Side-chain swaps in a minibinder for an Amycolatopsis DUF3558 protein

The target is a DUF3558 domain-containing protein from Amycolatopsis: MAIAVFALASCGGASMQPTVSAAQARETALASAHAAAAAIFPPGYRLTDDFAPQLSCTDDNDQATGQIHVSVSMWVDGPDRTRNDSYYEKLKKWWTQNGWSLESDNRPRDLFANAQRDGYLMSLEGTVTGPDKGRLNIGVSSPCIWPNGTPEPRS

The starting design is a 68-residue minibinder: MKIEDLPIVSSAPERNAMSYIEYVLKNEKLSKEEIEELKKEAIEYLESKGYNEAKEIIEQFVEKKLKQ

Folding the sequences together gives this model.
């Protein structure tokens, strides 16, 4: 019977469990982004909405499950761009102090780092060329969630 | 017309693809067929960078920009 212990883990209960709604996931993502920004940037920074997609979650056969990732993305303006590396170091410290696990820091090759917490993924990305070089963008994406908080019933 | 010919390039492939589309749509009048070719080019770029979600990203972005 020890060999069959994980047969019970094959049930679909996790994929059929309720989640937060898309609206709630967006609120959490926004709150997380705002909290991080407030902690690492000097007063006077501004956040401006940018495009962020909603992405389908898929199973092992690449089939849509009905769940989505909700995301937010915001431009950060105001901070001194010559200090961008210091903002990344402050963000990594803030992530550690607030329960986020660092996933990558691609500096100096790319002006990019990300971390995850509870399935949410936060990133800080910088423009690398052109007149906007060094402009930062903060993004947060949710774990897979049901858009209305529950799996669609059969109707 | 190539994504790498943009005046602004980011280390994030999805941002490069979106900036390319926005630049082309802003500076050229495209037929429906030309818009589909533009989307295909951007999707292929993102797929070449390992993005399985490339189609969803590009379709949603273009739809938003065409509404504007």
């Amino acid at each position: 019977m020890a060999i069959a212990v994980f047969a019970l883990a094959s049930c679909g209960g996790a994929s059929m469990q309720p989640t937060v709604s898309a609206a709630q996931a967006r609120e959490t993502a926004l709150a997380s982004a705002h909290a991080a920004a407030a902690a690492i940037f000097p007063p006077g920074y501004r956040l401006t909405d940018d495009f962020a997609p909603q992405l389908s979650c898929t199973d092992d056969n690449d089939q849509a499950t009905g769940q989505i990732h909700v995301s937010v993305s915001m431009w950060v303006d105001g901070p001194d761009r010559t200090r961008n590396d210091s903002y990344y170091e402050k963000l990594k410290k803030w992530w550690t102090q607030n329960g986020w696990s660092l996933e990558s820091d691609n500096r100096p090759r790319d002006l990019f780092a990300n971390a995850q917490r509870d399935g949410y993924l936060m990133s800080l990305e910088g423009t690398v060329t052109g007149p906007d070089k060094g402009r930062l963008n903060i993004g947060v994406s949710s774990p897979c969630i049901w858009p209305n908080g529950t799996p669609e019933p059969r109707s | 017309m190539k994504i790498e010919d943009l005046p602004i390039v980011s280390s994030a492939p999805e941002r490069n693809a979106m900036s390319y589309i926005e630049y082309v749509l802003k500076n050229e009048k495209l037929s429906k067929e030309e818009i589909e070719e533009l989307k295909k080019e951007a999707i292929e770029y993102l797929e070449s960078k390992g993005y399985n979600e490339a189609k969803e990203i590009i379709e949603q972005f273009v739809e938003k920009k065409l509404k504007q």

The target site spans several strands and loops. One part offers nonpolar Phe51, Pro53 and Leu55, while another mixes aromatic Trp75 and Phe112 with acidic Asp110 and Glu125. Each variant is compared with the working design, the best one so far, and swaps always name binder residues. All structures and outcomes here are computed predictions, untested by experiment.

Q: Binder Lys64, in helix 3, only grazes target Phe51. Should I worry that K64D might wreck binding?

A: Yes, binding is predicted to worsen, and no reliable pose emerges. A carboxylate may be unwelcome beside an aromatic ring in an acidic target loop.

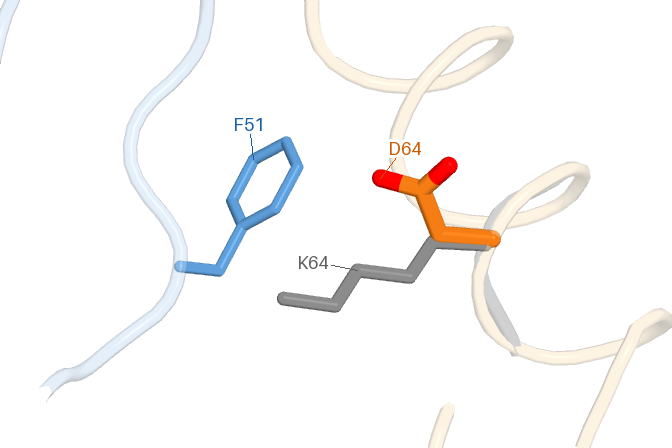
K64D overlaid on the earlier pose near target Phe51, with the old side chain gray, the new one orange and target residues blue. Each close-up shows one of several predicted models, with close polar atoms joined by dashes; the description keeps to bonds found in a majority of the models.

Q: Binder Glu56, in helix 3, rests against target Leu55 and Ser56 and hydrogen-bonds to that serine's side chain and backbone. Does E56Y weaken or strengthen the association?

A: It is predicted to weaken it, leaving the pose uncertain. Bulky tyrosine probably cannot reproduce the carboxylate's hydrogen bonds.

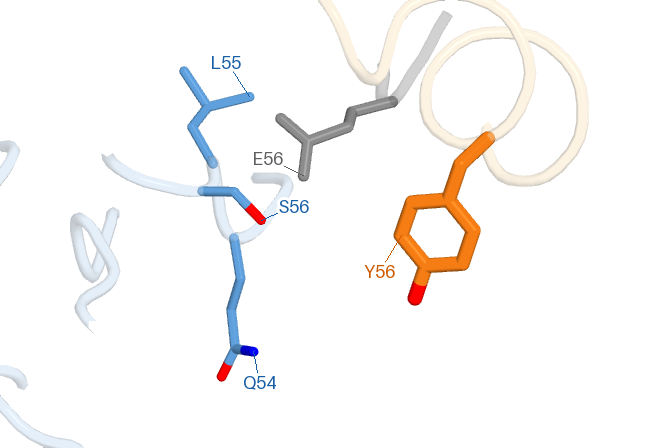
E56Y beside target Gln54, Leu55 and Ser56.

Q: Binder Met18, in helix 1, lies against target Phe51. Is M18Q positive, negative or null for affinity?

A: Negative, the prediction says, with no dependable pose. Glutamine is similar in length, but its polar amide likely suits the ring less well.

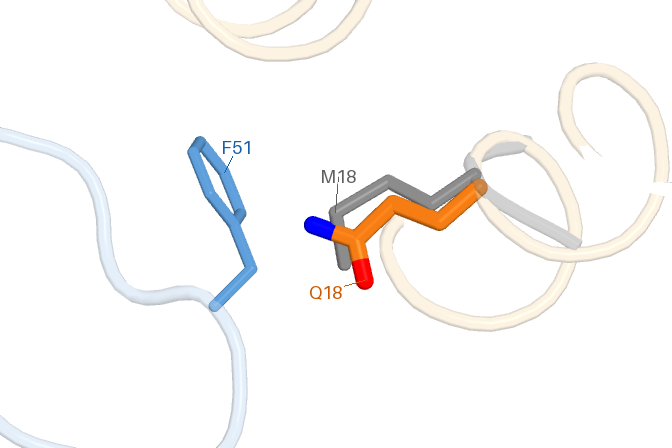
M18Q overlaid on the earlier pose near target Phe51.

Q: Binder loop residue Ser11 touches target Asp110. Binder Arg15, in helix 1, leans on target Trp75 and forms salt bridges with Asp50 and Glu125. Should I worry about S11Q+R15A?

A: Yes, binding is expected to suffer, and the binder's placement is unclear. Losing the salt bridges is a plausible cause, though the swaps cannot be judged separately.

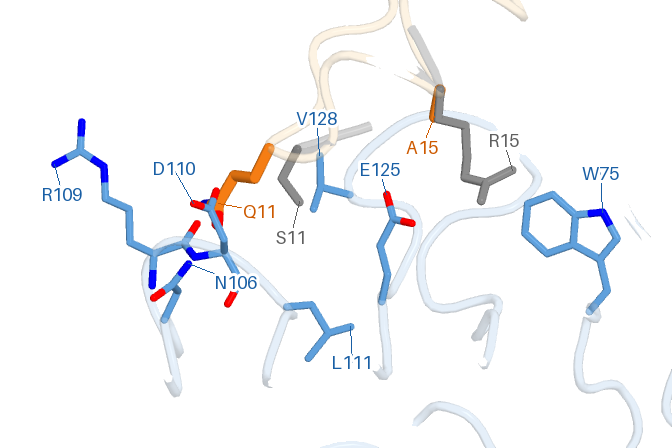
S11Q+R15A overlaid on the earlier pose near target Trp75, Asp110 and Glu125.

Q: R15N+E56V replaces both the salt-bridging arginine and the glutamate that bonds to target Ser56. Does it weaken or strengthen the association?

A: It weakens the modelled association, and no clear pose results. Asparagine is short and neutral, and valine's side chain cannot hydrogen-bond, so either could be responsible.

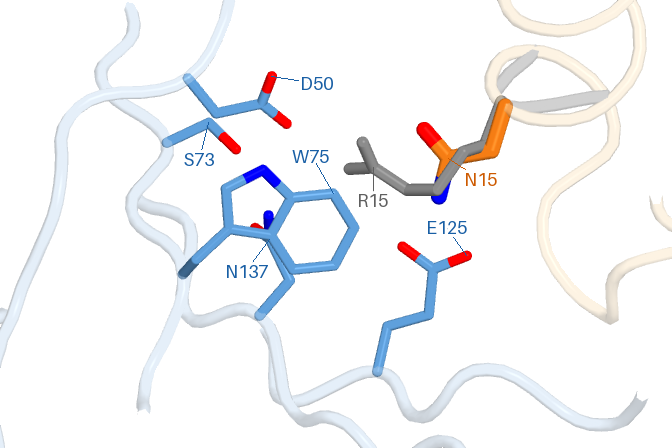
R15N overlaid on the earlier pose near target Asp50, Trp75 and Glu125.

Q: How does E56L rate for affinity, putting leucine where binder Glu56 meets target Leu55 and Ser56?

A: Negative, by prediction, with the pose unresolved. Leucine might suit target Leu55, but that apparently cannot replace hydrogen bonds to the serine.

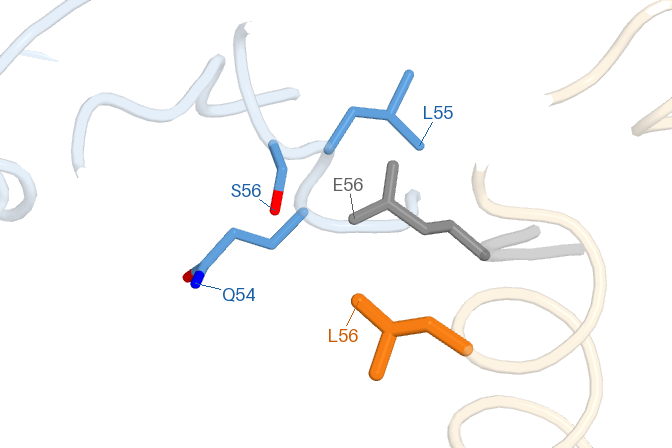
E56L beside target Gln54, Leu55 and Ser56.

Q: R15W puts an aromatic ring where binder Arg15 meets target Trp75, Asp50 and Glu125. Is that cause for worry?

A: Yes, predicted binding falls, and there is no trustworthy pose. Tryptophan lacks the positive charge that this acidic patch seems to prefer. The start remains the working design.

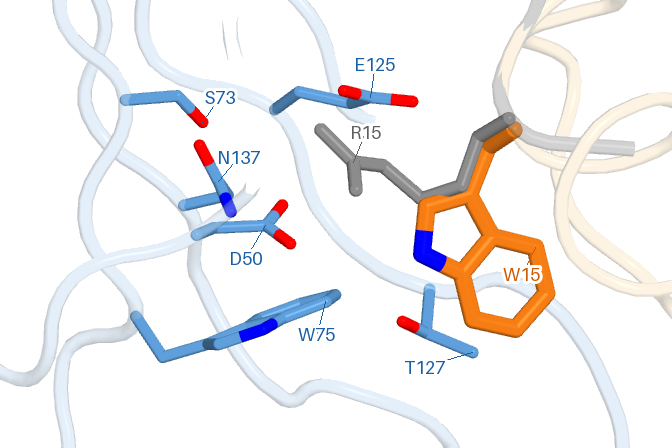
R15W overlaid on the earlier pose near target Asp50, Trp75 and Glu125.

Q: K64W puts an aromatic ring where binder Lys64 brushes target Phe51. Does it weaken or strengthen the association?

A: It greatly strengthens the predicted association. Trp64 settles against target Asp49 and Phe51, its broad ring probably covering surface that lysine left exposed.

Elsewhere, binder Ser11 trades simple contact with target Asp110 for a hydrogen bond, and binder Arg15 gains a hydrogen bond to target Asn137 while losing its salt bridge to Asp50. Binder Glu22 ends up near target Asp49, a possible repulsion. K64W joins the working design.

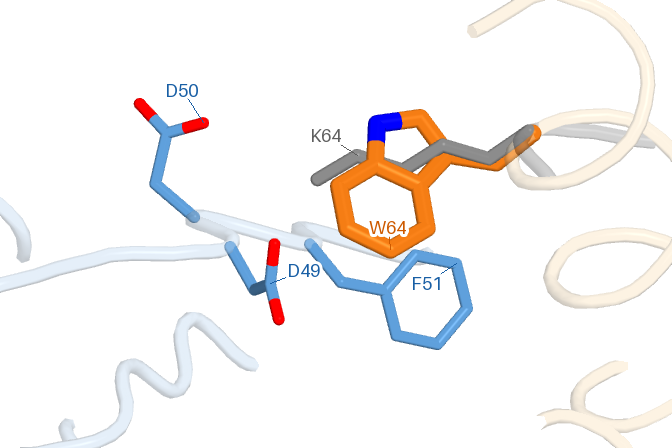
K64W near target Asp49, Asp50 and Phe51, with the old binder overlaid on the new pose.

Q: Binder loop residue Val9 now touches target Thr127, while binder Arg15 engages target Ser73, Trp75, Glu125 and Asn137. Is V9L+R15A positive, negative or null for affinity?

A: Strongly negative in the prediction, with no settled pose. Alanine presumably cannot reach arginine's partners, although the larger leucine may also contribute.

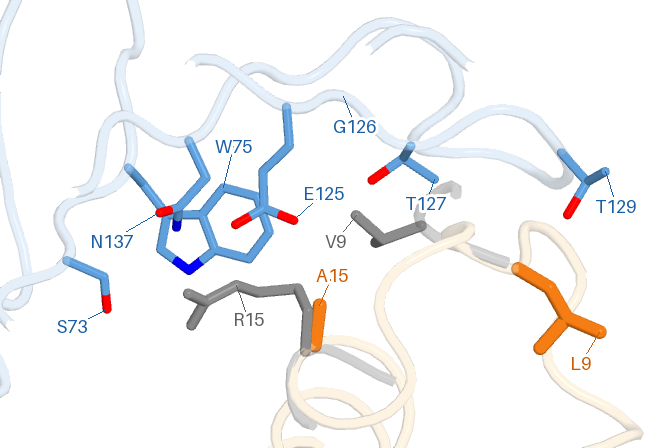
V9L+R15A overlaid on the earlier pose near target Trp75, Glu125, Thr127 and Asn137.

Q: Binder Glu56 still touches target Leu55 and bonds to Ser56. With Trp64 in the binder, should I worry about E56L?

A: Yes, binding is predicted to worsen sharply, and the pose is again uncertain. The tryptophan does not appear to make those hydrogen bonds dispensable.

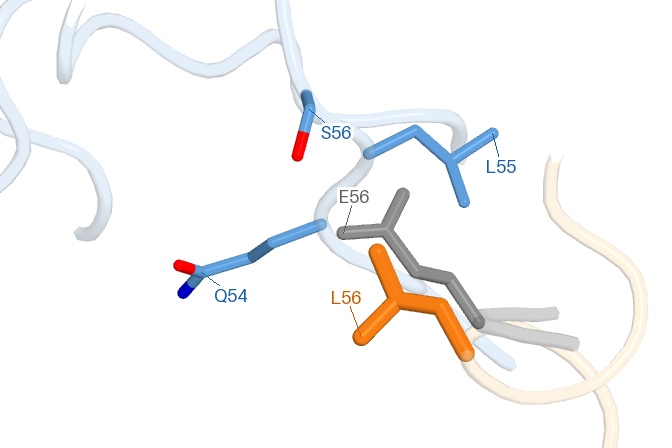
E56L next to target Gln54, Leu55 and Ser56.

Q: E56D keeps the negative charge that faces target Leu55 and Ser56. Does it weaken or strengthen the association?

A: It is computed to weaken it. Binder Asp56 only skims those residues, and binder Ser11 loses its hydrogen bond to target Asp110. Aspartate is one carbon shorter, which suggests that charge is insufficient without reach.

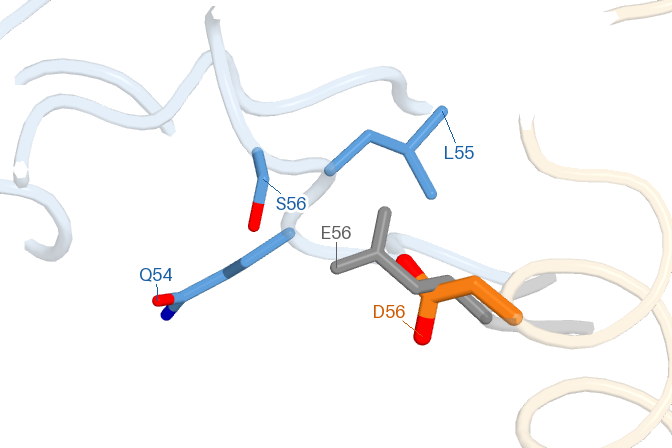
E56D beside target Gln54, Leu55 and Ser56.

Q: Binder loop residue Ala12 scarcely reaches target Glu125, and binder Trp64 covers target Asp49 and Phe51. How does A12N+W64K rate for affinity?

A: The prediction is strongly negative. Asn12 touches and hydrogen-bonds to target Glu125, while Lys64 contacts Phe51 but not Asp49. Binder Arg15 regains its salt bridge to target Asp50, and binder Glu22 no longer sits close to Asp49. Given the result for K64W alone, losing the ring probably outweighs these apparent gains.

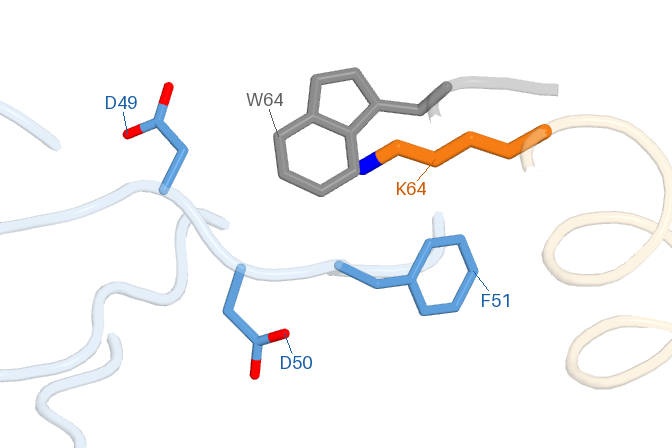
W64K beside target Asp49, Asp50 and Phe51.

Q: A12K puts a long side chain where binder Ala12 grazes target Glu125. Should I worry about binding?

A: No, it is predicted to improve. Lys12 lies against target Phe112 and Glu125. Its hydrocarbon stem likely suits the ring, and its charge may suit the acidic surroundings, though no salt bridge appears. A12K is carried forward.

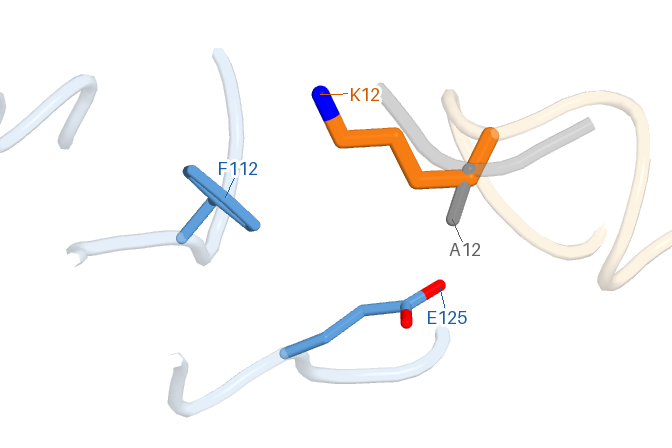
A12K beside target Phe112 and Glu125.

Q: Binder Gln60, in helix 3, contacts target Phe51 and Pro53 and hydrogen-bonds to the backbone of Gln54. Does Q60S weaken or strengthen the association?

A: It greatly weakens the predicted association, leaving no reliable pose. Serine is polar too, but probably too short to supply either the packing or the backbone bond.

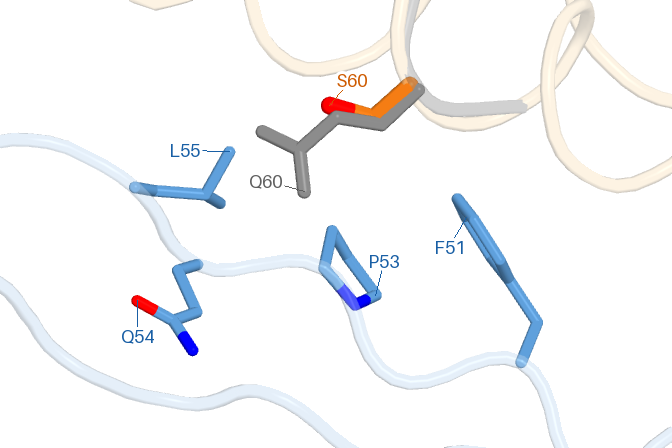
Q60S overlaid on the earlier pose near target Phe51, Pro53 and Gln54.

Q: Binder loop residue Leu6 has no lasting target contact, while Ile57, in helix 3, touches target Phe51 and Leu55. Is L6F+I57L positive, negative or null for affinity?

A: Positive, by prediction. Leu57 sits against target Phe51 and Pro53, and Phe6 still has no steady partner on the target. Leucine's different branching may fit this patch better, but neither swap is tried alone, so the credit stays unassigned. Both enter the working design.

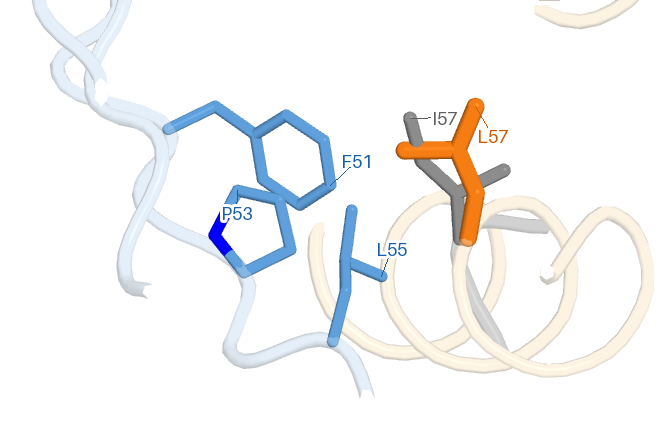
I57L beside target Phe51, Pro53 and Leu55.

Q: Binder Lys12 rests on target Phe112, and binder Arg15 engages target Trp75, Glu125 and Asn137. Should K12A+R15K worry me?

A: Yes, binding is expected to be much worse. Ala12 makes no steady contact. Lys15 keeps the salt bridge to target Glu125 but loses Trp75 and Asn137, and binder Ser11 loses its bond to target Asp110. Arginine's flat, hydrogen-bonding tip may offer more than charge, though removing Lys12 probably costs something too.

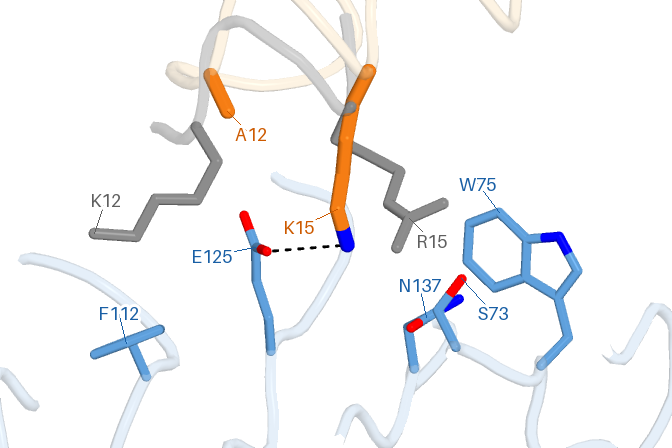
K12A+R15K near target Trp75, Phe112, Glu125 and Asn137.

The best design overall carries L6F+A12K+I57L+K64W and is predicted to bind far better than the start: MKIEDFPIVSSKPERNAMSYIEYVLKNEKLSKEEIEELKKEAIEYLESKGYNEAKELIEQFVEWKLKQ

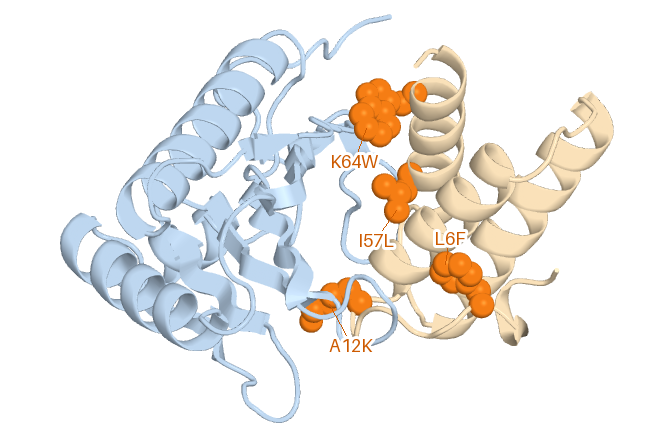
The whole final complex, with the target pale blue, the binder pale orange and the side chains that differ from the start as orange spheres.

The predictions favor a binder that surrounds target Phe51 with mostly nonpolar side chains: Met18, Leu57, Phe61 and especially a broad ring at position 64. Alongside them, they favor polar side chains long enough to reach the target strand, with binder Glu56 bonding to target Ser56 and binder Gln60 to the backbone of target Gln54.

Across the site, they favor arginine at binder position 15 for target Trp75, Glu125 and Asn137, and lysine at 12 against target Phe112. In the final model, the backbones of binder Ile8 and Val9 also hydrogen-bond to target Thr129 and Val128, and binder Ser10 and Ser11 bond to target Glu125 and Asp110.

The same predictions argue against shortening binder positions 56 or 60, putting leucine or tyrosine at 56, placing glutamine at 18 or aspartate at 64, and giving up Arg15.